The target is RecQ-mediated genome instability protein 2 from Petrolisthes cinctipes, or possibly one domain of it: MKDSMAHGKFDGPALKLHAEDIQKLRKIGVHWRVDGEGPSVVLVWLQGHINSHTPDQCKVELKDGNFVVTINKCQNIPGGNTWITTGLYVMVIGEVDSTDGSINAVKIADLTTTTNTNTIHKQTWMMEVTEAKAVVTENPHLFFP

The starting design is a 63-residue minibinder: MTKEEFKEVLKEVFREYRKHYKSKLGKILAALILKAVFKKQFPDVDDEDLDDLDAEFDVDDLF

In silico complex, binder last:
């Protein structure tokens, strides 16, 4: 039997956070937590605009509001990374590196091409992060059994 | 934007997000978040409105 812990296997929900929250990750014991509190952050769901893409370093910068987060190891995402250009609005599923808290790419998807408005996902993103934090706090059994 | 128009926006947002959740728990989380966003934006949302979203979200496939 193989229960792979490989980077492409996604076993739990990614937590919706702002780029600002990533800058506030603090390591407490073996866990990374926003401001050192709340749930352990292992997988994150981020959204924002591509600020830059450095393909030879396998890095993408994601801008969400006034904050930028670097996404590492972008060579391993499904669908490749040659489409990733400045200005696109994307979602990123990332894994928090257990050692240094950096964000390693699991998946990046283009949200720019939604058919009726280029702002539909941007319009709801701030509320989604706010409500995601509340939902996780109010339903610990669903996410921290 | 009207309540009905916003409801349709949320359905479209969910259709995109569900492509990226592979687990039942992720879909449940997405559904809970979007319903909370709906109720926050339109406090007069009632059970019928939420049932309409649940039908689109397919959250009754045996949590």
């Amino acid at each position: 039997m193989k229960d792979s812990m490989a980077h492409g296997k996604f076993d739990g929900p990614a937590l919706k956070l702002h780029a600002e929250d990533i800058q506030k990750l603090r390591k407490i014991g073996v866990h990374w937590r926003v401001d050192g509190e709340g749930p352990s952050v292992v997988l994150v769901w981020l959204q924002g605009h591509i600020n830059s893409h450095t393909p030879d370093q396998c890095k993408v910068e994601l801008k969400d509001g006034n904050f930028v987060v670097t996404i590492n190891k972008c060579q391993n995402i499904p669908g490749g990374n040659t489409w990733i250009t400045t200005g696109l609005y994307v979602m990123v599923i990332g894994e928090v590196d257990s050692t240094d808290g950096s964000i390693n790419a699991v998946k990046i998807a283009d949200l720019t091409t939604t058919t009726n408005t280029n702002t539909i996902h941007k319009q709801t993103w701030m509320m989604e992060v706010t409500e995601a934090k509340a939902v996780v706090t109010e339903n610990p059994h669903l996410f921290f059994p | 934007m009207t309540k009905e128009e916003f409801k349709e926006v949320l359905k479209e947002v969910f259709r995109e997000y569900r492509k990226h959740y592979k687990s039942k728990l992720g879909k449940i989380l997405a559904a809970l978040i979007l319903k909370a966003v709906f109720k926050k934006q339109f406090p007069d949302v009632d059970d019928e409105d939420l049932d309409d979203l649940d039908a689109e979200f397919d959250v009754d496939d045996l949590f």

Two binder helices cover the site. The first runs past the target's Ile120, His121 and Thr124 toward strands bearing Trp45, Gln47 and Lys107. The second lies against the target's acidic Glu128 and Glu131 and nonpolar Pro13, Ala132 and Val135.

All structures and outcomes here are computed predictions, untested by experiment. Each trial mutates the best binder so far, called the reference, and is compared with it.

## Trial 1: H20L and L29F

What do H20L and L29F do, given that binder His20 hydrogen-bonds to target Lys107 and binder Leu29 rests on target Pro13, Val135 and Phe143?

The pair is predicted to diminish binding. The new leucine adds target Ile93 and the phenylalanine adds target Val136, but this extra packing may not repay the lost hydrogen bond.

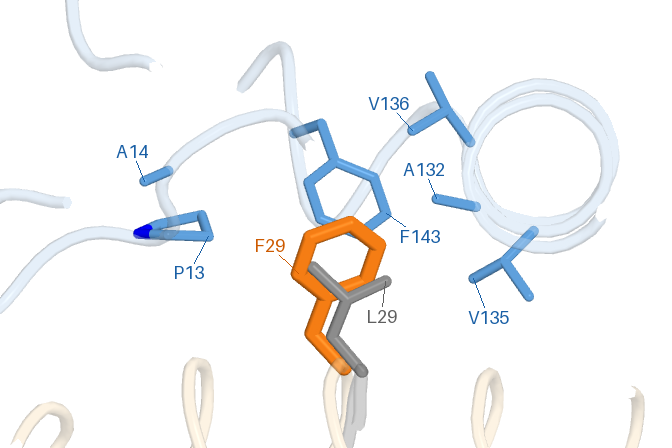
L29F is shown near target Pro13, Val135 and Phe143, with the old side chain gray, the new one orange and target residues blue. Only one of the repeated predictions is pictured each time, with dashes for its possible hydrogen bonds; the text follows the consensus of the predictions, so the two can differ.

## Trial 2: L25M and I33R

Binder Leu25 touches target Pro13 and Leu142, while binder Ile33 sits among target Lys16, Glu128, Glu131 and Ala132. How do L25M and I33R fare?

They are strongly disfavored by the calculation, which finds no reliable placement for the binder. Despite the nearby glutamates, arginine may be too long and polar here, though its effect is not isolated.

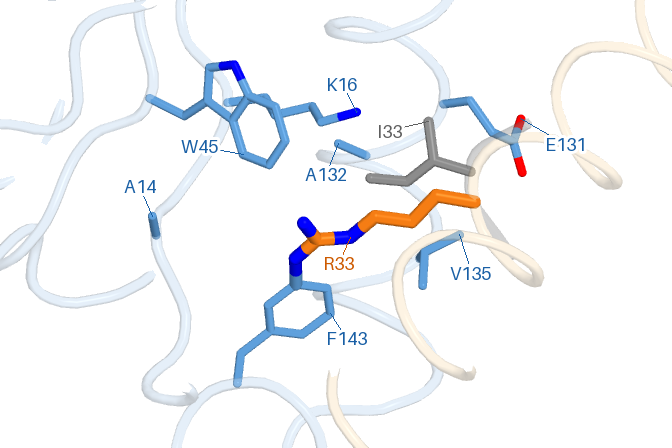
I33R is shown with target Lys16, Glu131 and Ala132.

## Trial 3: V13D, L32V and V37K

What follows from V13D, L32V and V37K, which replace side chains touching, respectively, the target's His121, its Val135, and its Met127, Glu128 and Glu131?

A much weaker binder is expected. Binder Lys37 forms a salt bridge with target Glu128, but the binder shifts, and its Asp13 and Val32 only graze the surface. New charges probably substitute poorly for nonpolar packing.

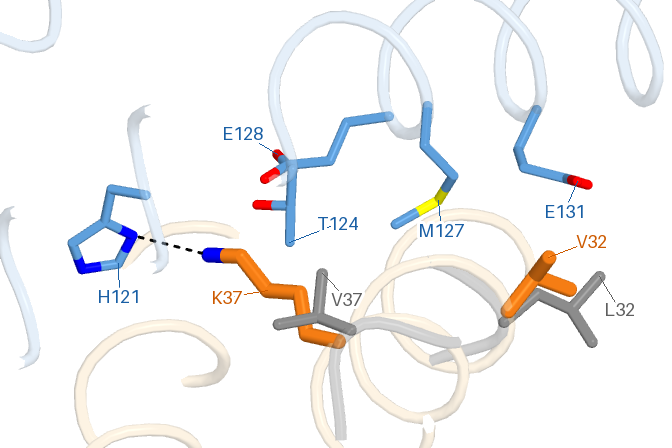
V37K and L32V appear near target Glu128 and Glu131, with the old binder overlaid on the new pose.

## Trial 4: V13R, H20E and Y21L

Binder Val13 meets target His121, and binder His20 and Tyr21 both lean on target Trp45. What happens with V13R, H20E and Y21L?

The set is disfavored by the calculation. The arginine pairs with target Glu128 and the glutamate with target Lys107. However, the arginine also hydrogen-bonds to target Gln47 while binder Tyr17 loses that partner, so the gains may displace useful contacts.

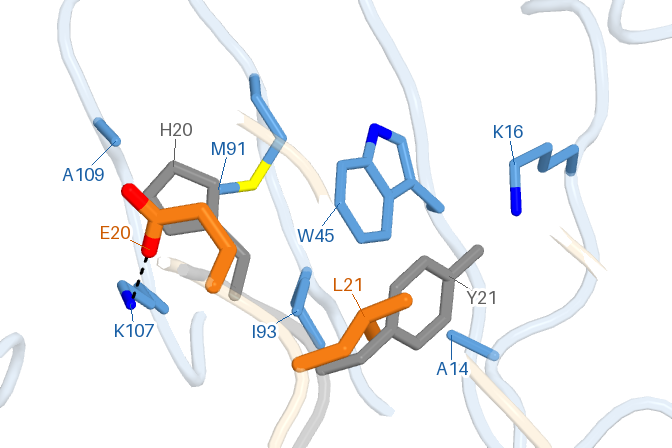
H20E and Y21L are shown with target Trp45, Met91 and Lys107.

## Trial 5: H20K and K22F

What about H20K and K22F, where the histidine touches target Trp45, Met91 and Lys107 and the loop lysine has no lasting partner?

Predicted binding is essentially unchanged, and the starting design remains the reference. Binder Lys20 lies on target Met91 and Ala109 and makes backbone-mediated hydrogen bonds with target Lys107 and Asp110, plausibly standing in for histidine. The phenylalanine makes little contact.

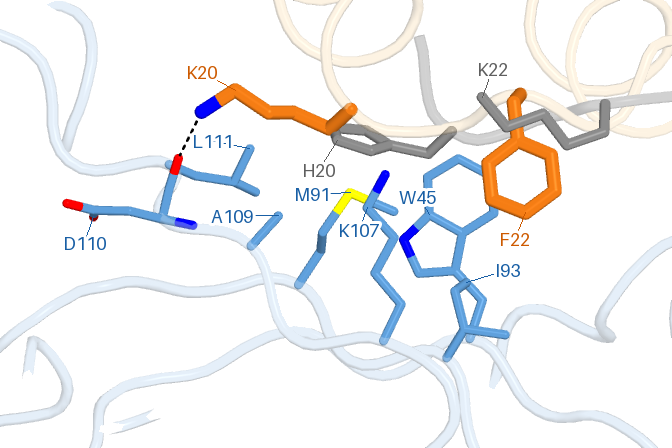
H20K and K22F are shown with target Met91, Lys107 and Asp110.

## Trial 6: F6M, L10I and K19E

In the binder's first helix, Phe6 rests on target Thr124, while Leu10 and Lys19 skim the surface. How do F6M, L10I and K19E compare?

They are predicted to diminish binding. None of the new side chains makes firm contact, even the glutamate near target Lys107. Losing the aromatic ring's packing may contribute.

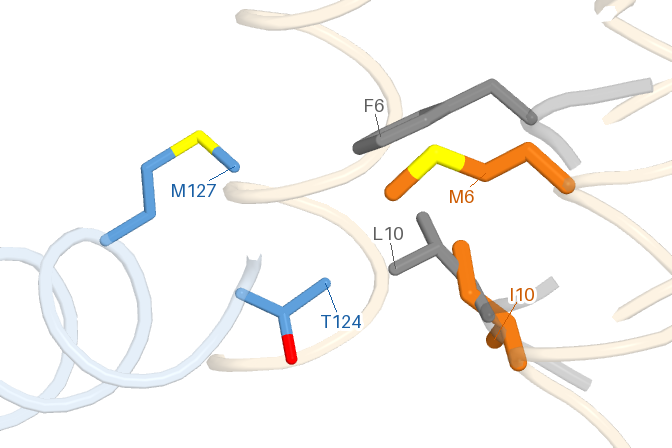
F6M and L10I are shown with target Thr124 and Met127.

## Trial 7: H20W and I33R

What if H20W replaces the histidine beside target Trp45 and Lys107, while I33R replaces the isoleucine against target Lys16 and Ala132?

This is expected to be a far weaker binder, and its position on the target is uncertain. Both designs with binder Arg33 behave this way, casting suspicion on the arginine without clearing the tryptophan.

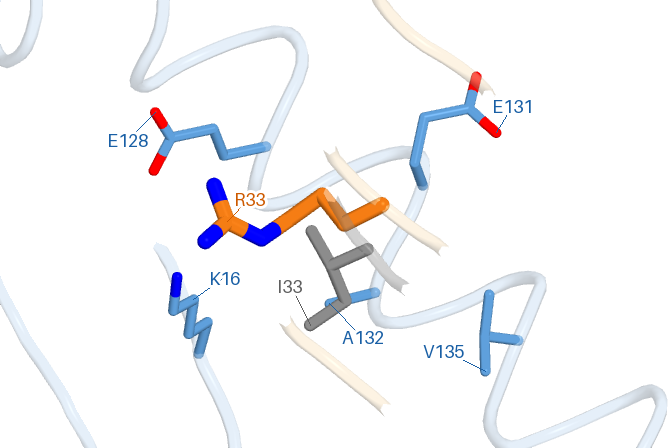
I33R is shown among target Lys16, Glu128 and Glu131.

## Trial 8: E16M

Binder Glu16, in the first helix, lies against target Leu111 and His121. What does E16M do alone?

It is predicted to boost binding and enters the reference. Methionine contacts target Trp45 and Leu111, and binder Tyr21 gains a hydrogen bond to the backbone of target Ala14, although binder Tyr17 loses its bond to target Gln47. A flexible, nonpolar chain likely suits the tryptophan and leucine.

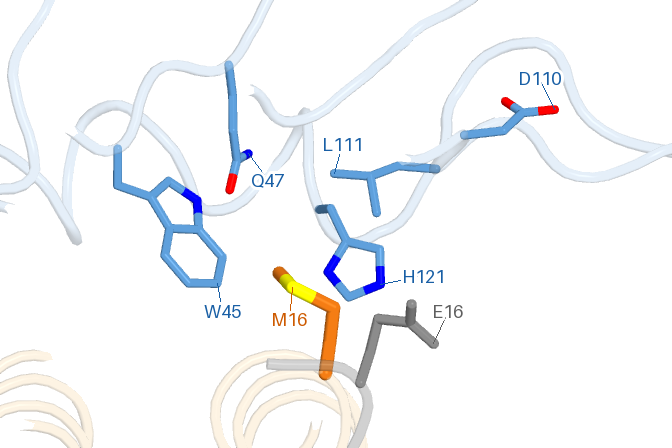
E16M is shown with target Trp45, Leu111 and His121.

## Trial 9: E12S, Y17P and K40T

Binder Glu12 brushes target His121, binder Tyr17 touches target Trp45 and hydrogen-bonds to target Glu128, and binder Lys40 pairs with target Glu131. What comes of E12S, Y17P and K40T?

The calculation heavily disfavors them, and no dependable complex emerges. Proline removes the tyrosine's ring and hydroxyl and probably distorts the first helix, while threonine cannot keep the salt bridge.

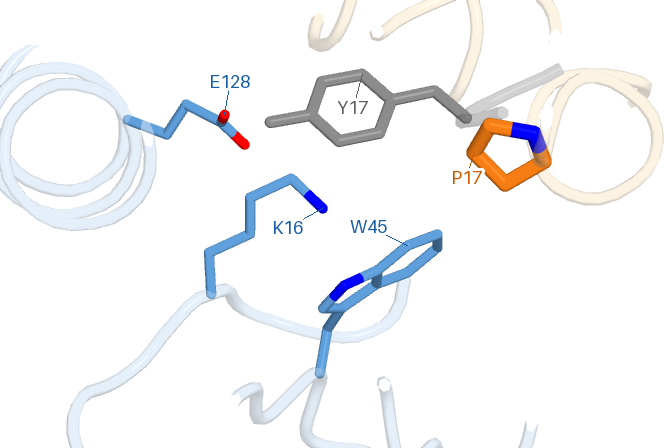
Y17P is overlaid on the earlier design's pose beside target Lys16, Trp45 and Glu128.

## Trial 10: E12K

What does E12K do by itself, when the old glutamate only brushes target His121?

It is predicted to diminish binding sharply. Lysine finds no stable partner, binder Met16 leaves target Trp45, and binder Tyr21 leaves target Ala14. The charge reversal may act indirectly, since local contacts do not explain so large an effect.

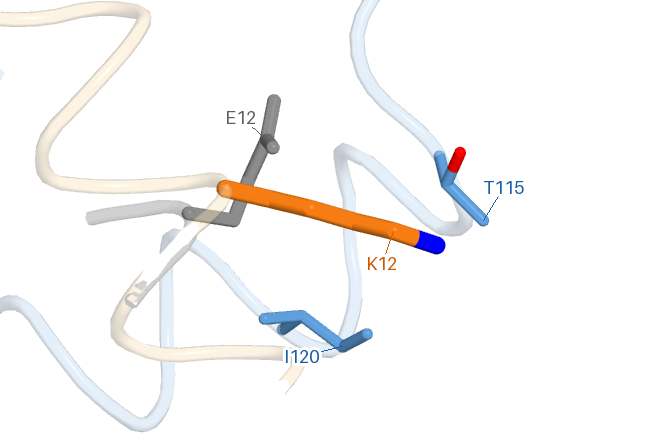
E12K is shown with target Thr115 and Ile120.

## Trial 11: M16A and I33L

How do M16A and I33L fare, trimming the methionine on target Trp45 and Leu111 and reshaping the isoleucine beside target Lys16 and Ala132?

The result is expected to be a much weaker binder. Alanine no longer reaches the target, while leucine keeps isoleucine's partners. Lost packing, altered branching or both could be responsible.

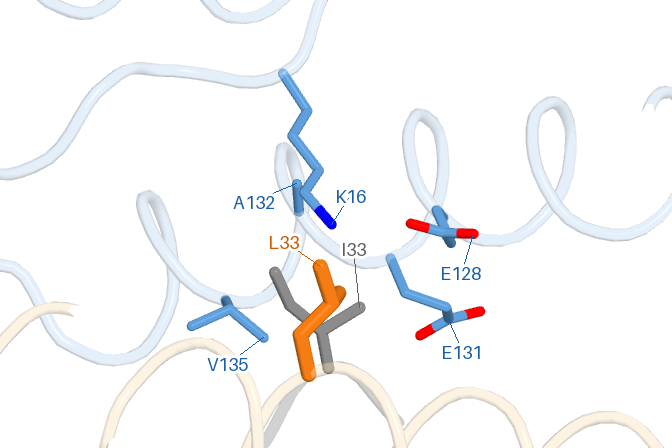
I33L is shown with target Lys16, Glu128 and Ala132.

## Trial 12: I28V and I33Y

Binder Ile28 has no regular target contact, whereas binder Ile33 nestles against target Lys16, Glu128, Glu131 and Ala132. What do I28V and I33Y bring?

They are strongly disfavored by the calculation. Valine stays off the interface, and tyrosine trades target Lys16 and Glu128 for Val135, suggesting that its ring does not fit where isoleucine sits.

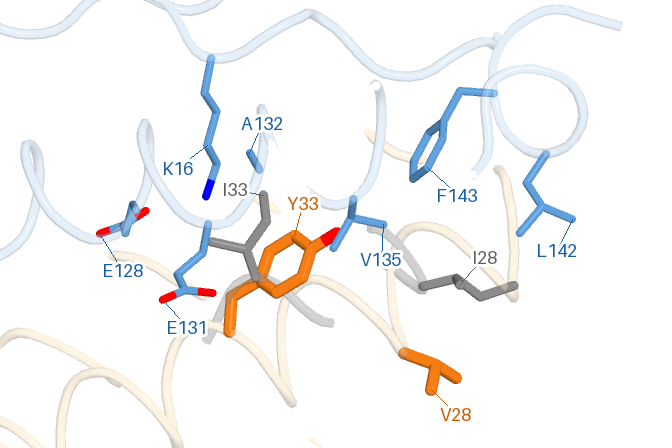
I33Y and I28V are shown with target Glu131, Ala132 and Val135.

## Trial 13: V13I, M16E and K27L

Binder Val13 now only grazes the target, binder Met16 touches target Trp45 and Leu111, and binder Lys27 has no steady partner. What is the effect of V13I, M16E and K27L?

The trio is favored by the calculation and becomes the reference. Binder Ile13 settles on target His121 and Thr124, and binder Tyr17 regains its bond to target Gln47. The restored glutamate makes little contact and the leucine none. Isoleucine's extra carbon may improve the fit, but no mutation can be credited alone.

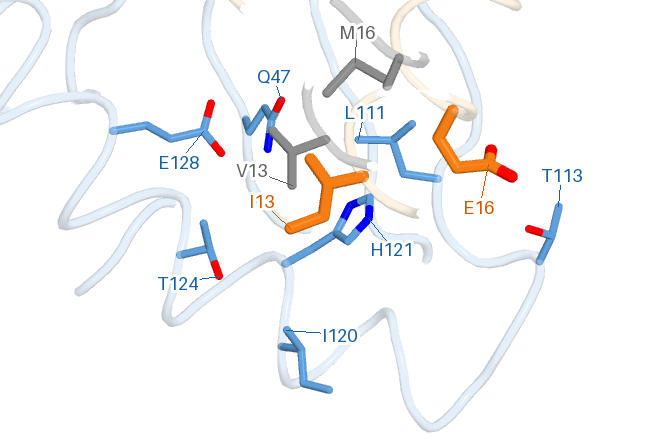
M16E and V13I are shown with target Leu111, His121 and Thr124.

## Trial 14: F38L and L62D

Neither Phe38 in the binder's second helix nor Leu62 near its end keeps contact with the target. Do F38L and L62D matter?

They are predicted to boost binding, and both are carried forward. The new residues also stay off the target, although binder His20 gains packing against target Lys107. The contacts offer no clear explanation.

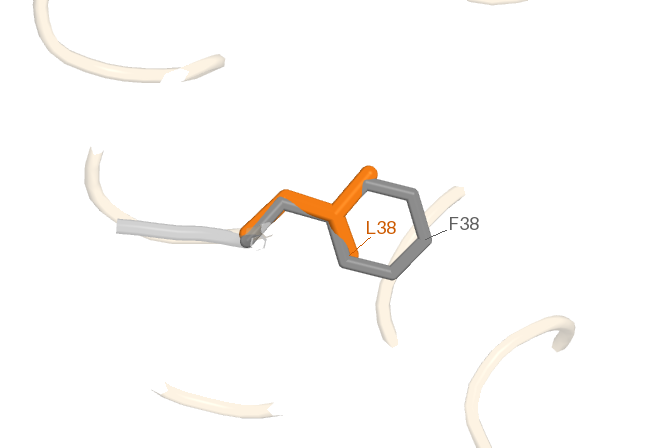
F38L is shown with no target residue close enough to draw.

## Trial 15: Y21Q and Q41F

Binder Tyr21 lies on target Trp45 and Ile93 and bonds to the backbone of target Ala14, while binder Gln41 skims target Met127. What do Y21Q and Q41F change?

A far weaker binder is expected. Phenylalanine engages target Met127 and glutamine bonds to the backbone of target Gly12, but the binder moves and its Tyr17 loses its bonds to target Gln47 and Glu128. The ring of binder Tyr21 may help hold the interface in register.

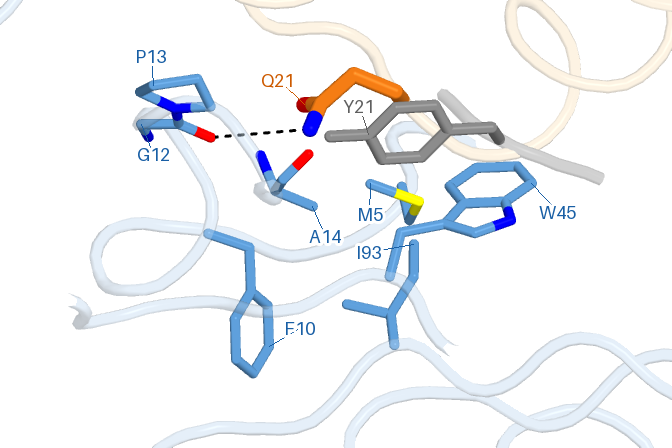
Y21Q is shown with target Gly12, Ala14, Trp45 and Ile93.

## Trial 16: I13V and L34D

What happens when I13V shortens the side chain on target His121 and Thr124, and L34D replaces the leucine against target Glu128?

Binding is predicted to diminish greatly. Valine makes only glancing contact, and aspartate puts a negative charge beside target Glu128. Repulsion plausibly contributes as the binder shifts and its Tyr17 again loses its hydrogen bonds.

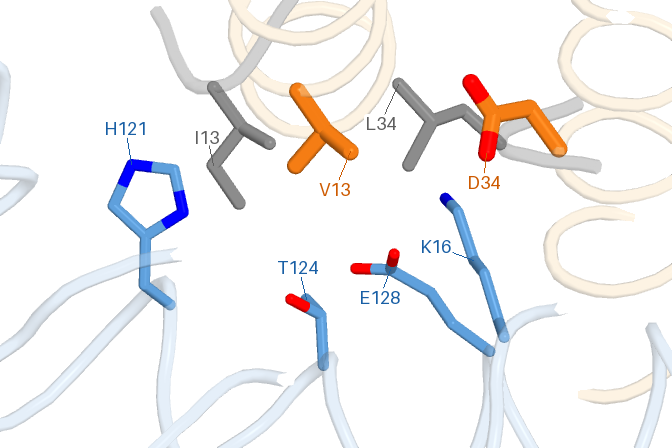
I13V and L34D are shown with target His121, Thr124 and Glu128.

## Trial 17: K40Y

Binder Lys40 forms a salt bridge with target Glu131. How does K40Y compare?

It is disfavored by the calculation. Tyrosine scarcely reaches target Met127 and Glu131, so it apparently offers too little packing to replace the charge pair.

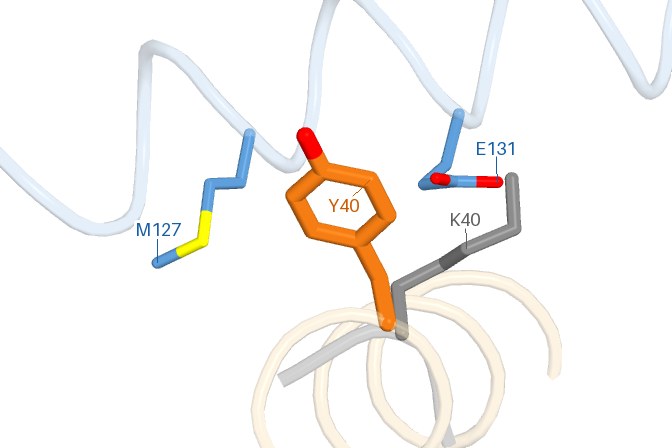
K40Y is shown with target Met127 and Glu131.

## Trial 18: A30N and V37L

Binder Ala30 touches target Trp45, and binder Val37 spans target Met127, Glu128 and Glu131. What do the larger side chains of A30N and V37L do?

They are expected to make a weaker binder. Asparagine adds a hydrogen bond to target Lys16, but leucine retains only target Met127. Compact residues may fit this face of the second helix better.

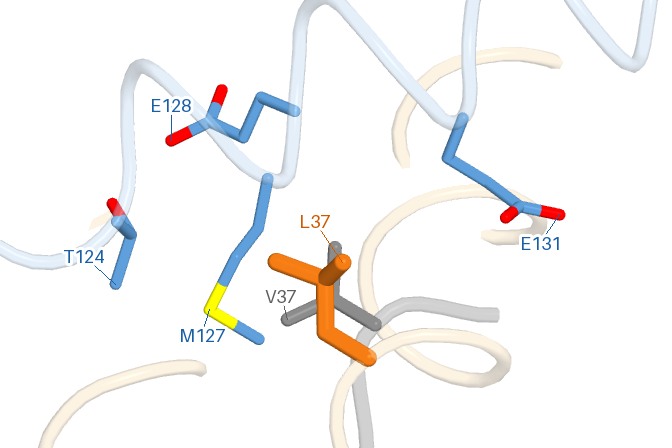
V37L is shown with target Met127, Glu128 and Glu131.

## Trial 19: E12Q and Q41S

Binder Glu12 now hydrogen-bonds to target Asn116, and binder Gln41 lightly touches target Met127. What results from E12Q and Q41S?

Predicted binding holds about level, and the reference stays. Glutamine gives up the bond and grazes target Thr114, while serine still skims target Met127. Neither that bond nor the negative charge appears essential.

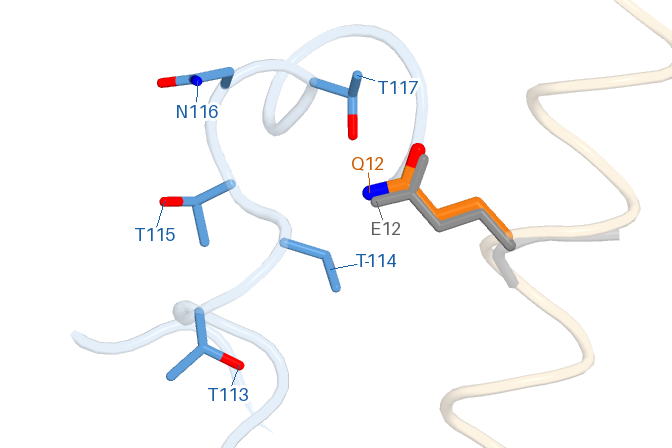
E12Q is shown with target Thr114, Thr115 and Asn116.

## The resulting design

The best design carries V13I, K27L, F38L and L62D, with binder position 16 back at glutamate: MTKEEFKEVLKEIFREYRKHYKSKLGLILAALILKAVLKKQFPDVDDEDLDDLDAEFDVDDDF

It is expected to be a much stronger binder than the start, and its interface is predicted with confidence.

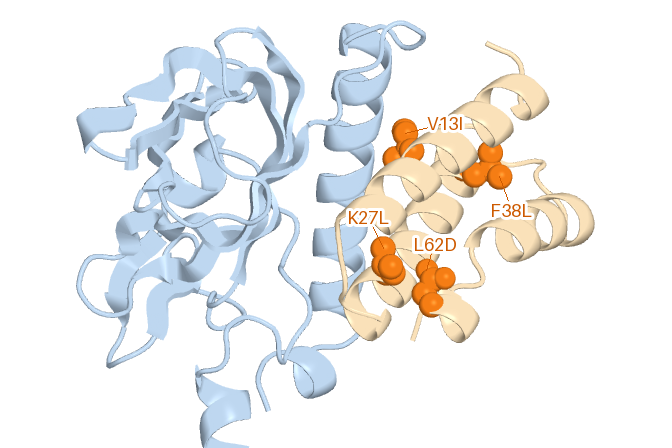
The whole final complex shows the target in pale blue, the binder in pale orange and side chains that differ from the start as orange spheres.

What does this target want from a binder? Most mutations come in groups, so single-position preferences are largely inferred. The predictions favor tyrosines at binder positions 17 and 21, with rings on target Trp45 and hydrogen bonds to target Gln47, Glu128 and the Ala14 backbone. They favor nonpolar side chains of the right size at the binder's Ile13, Ala30, Ile33, Leu34 and Val37, even beside target glutamates, and a lysine at position 40 to pair with target Glu131. Binder position 20 seems to suit a residue that both packs and hydrogen-bonds, while methionine at 16 is helpful in one setting but dispensable.

The predictions disfavor designs with charges at binder positions 13, 33, 34 or 37, a bulky ring at 33, lysine at 12 or proline at 17. New salt bridges are not expected to rescue a design that gives up close packing or the tyrosines' hydrogen bonds.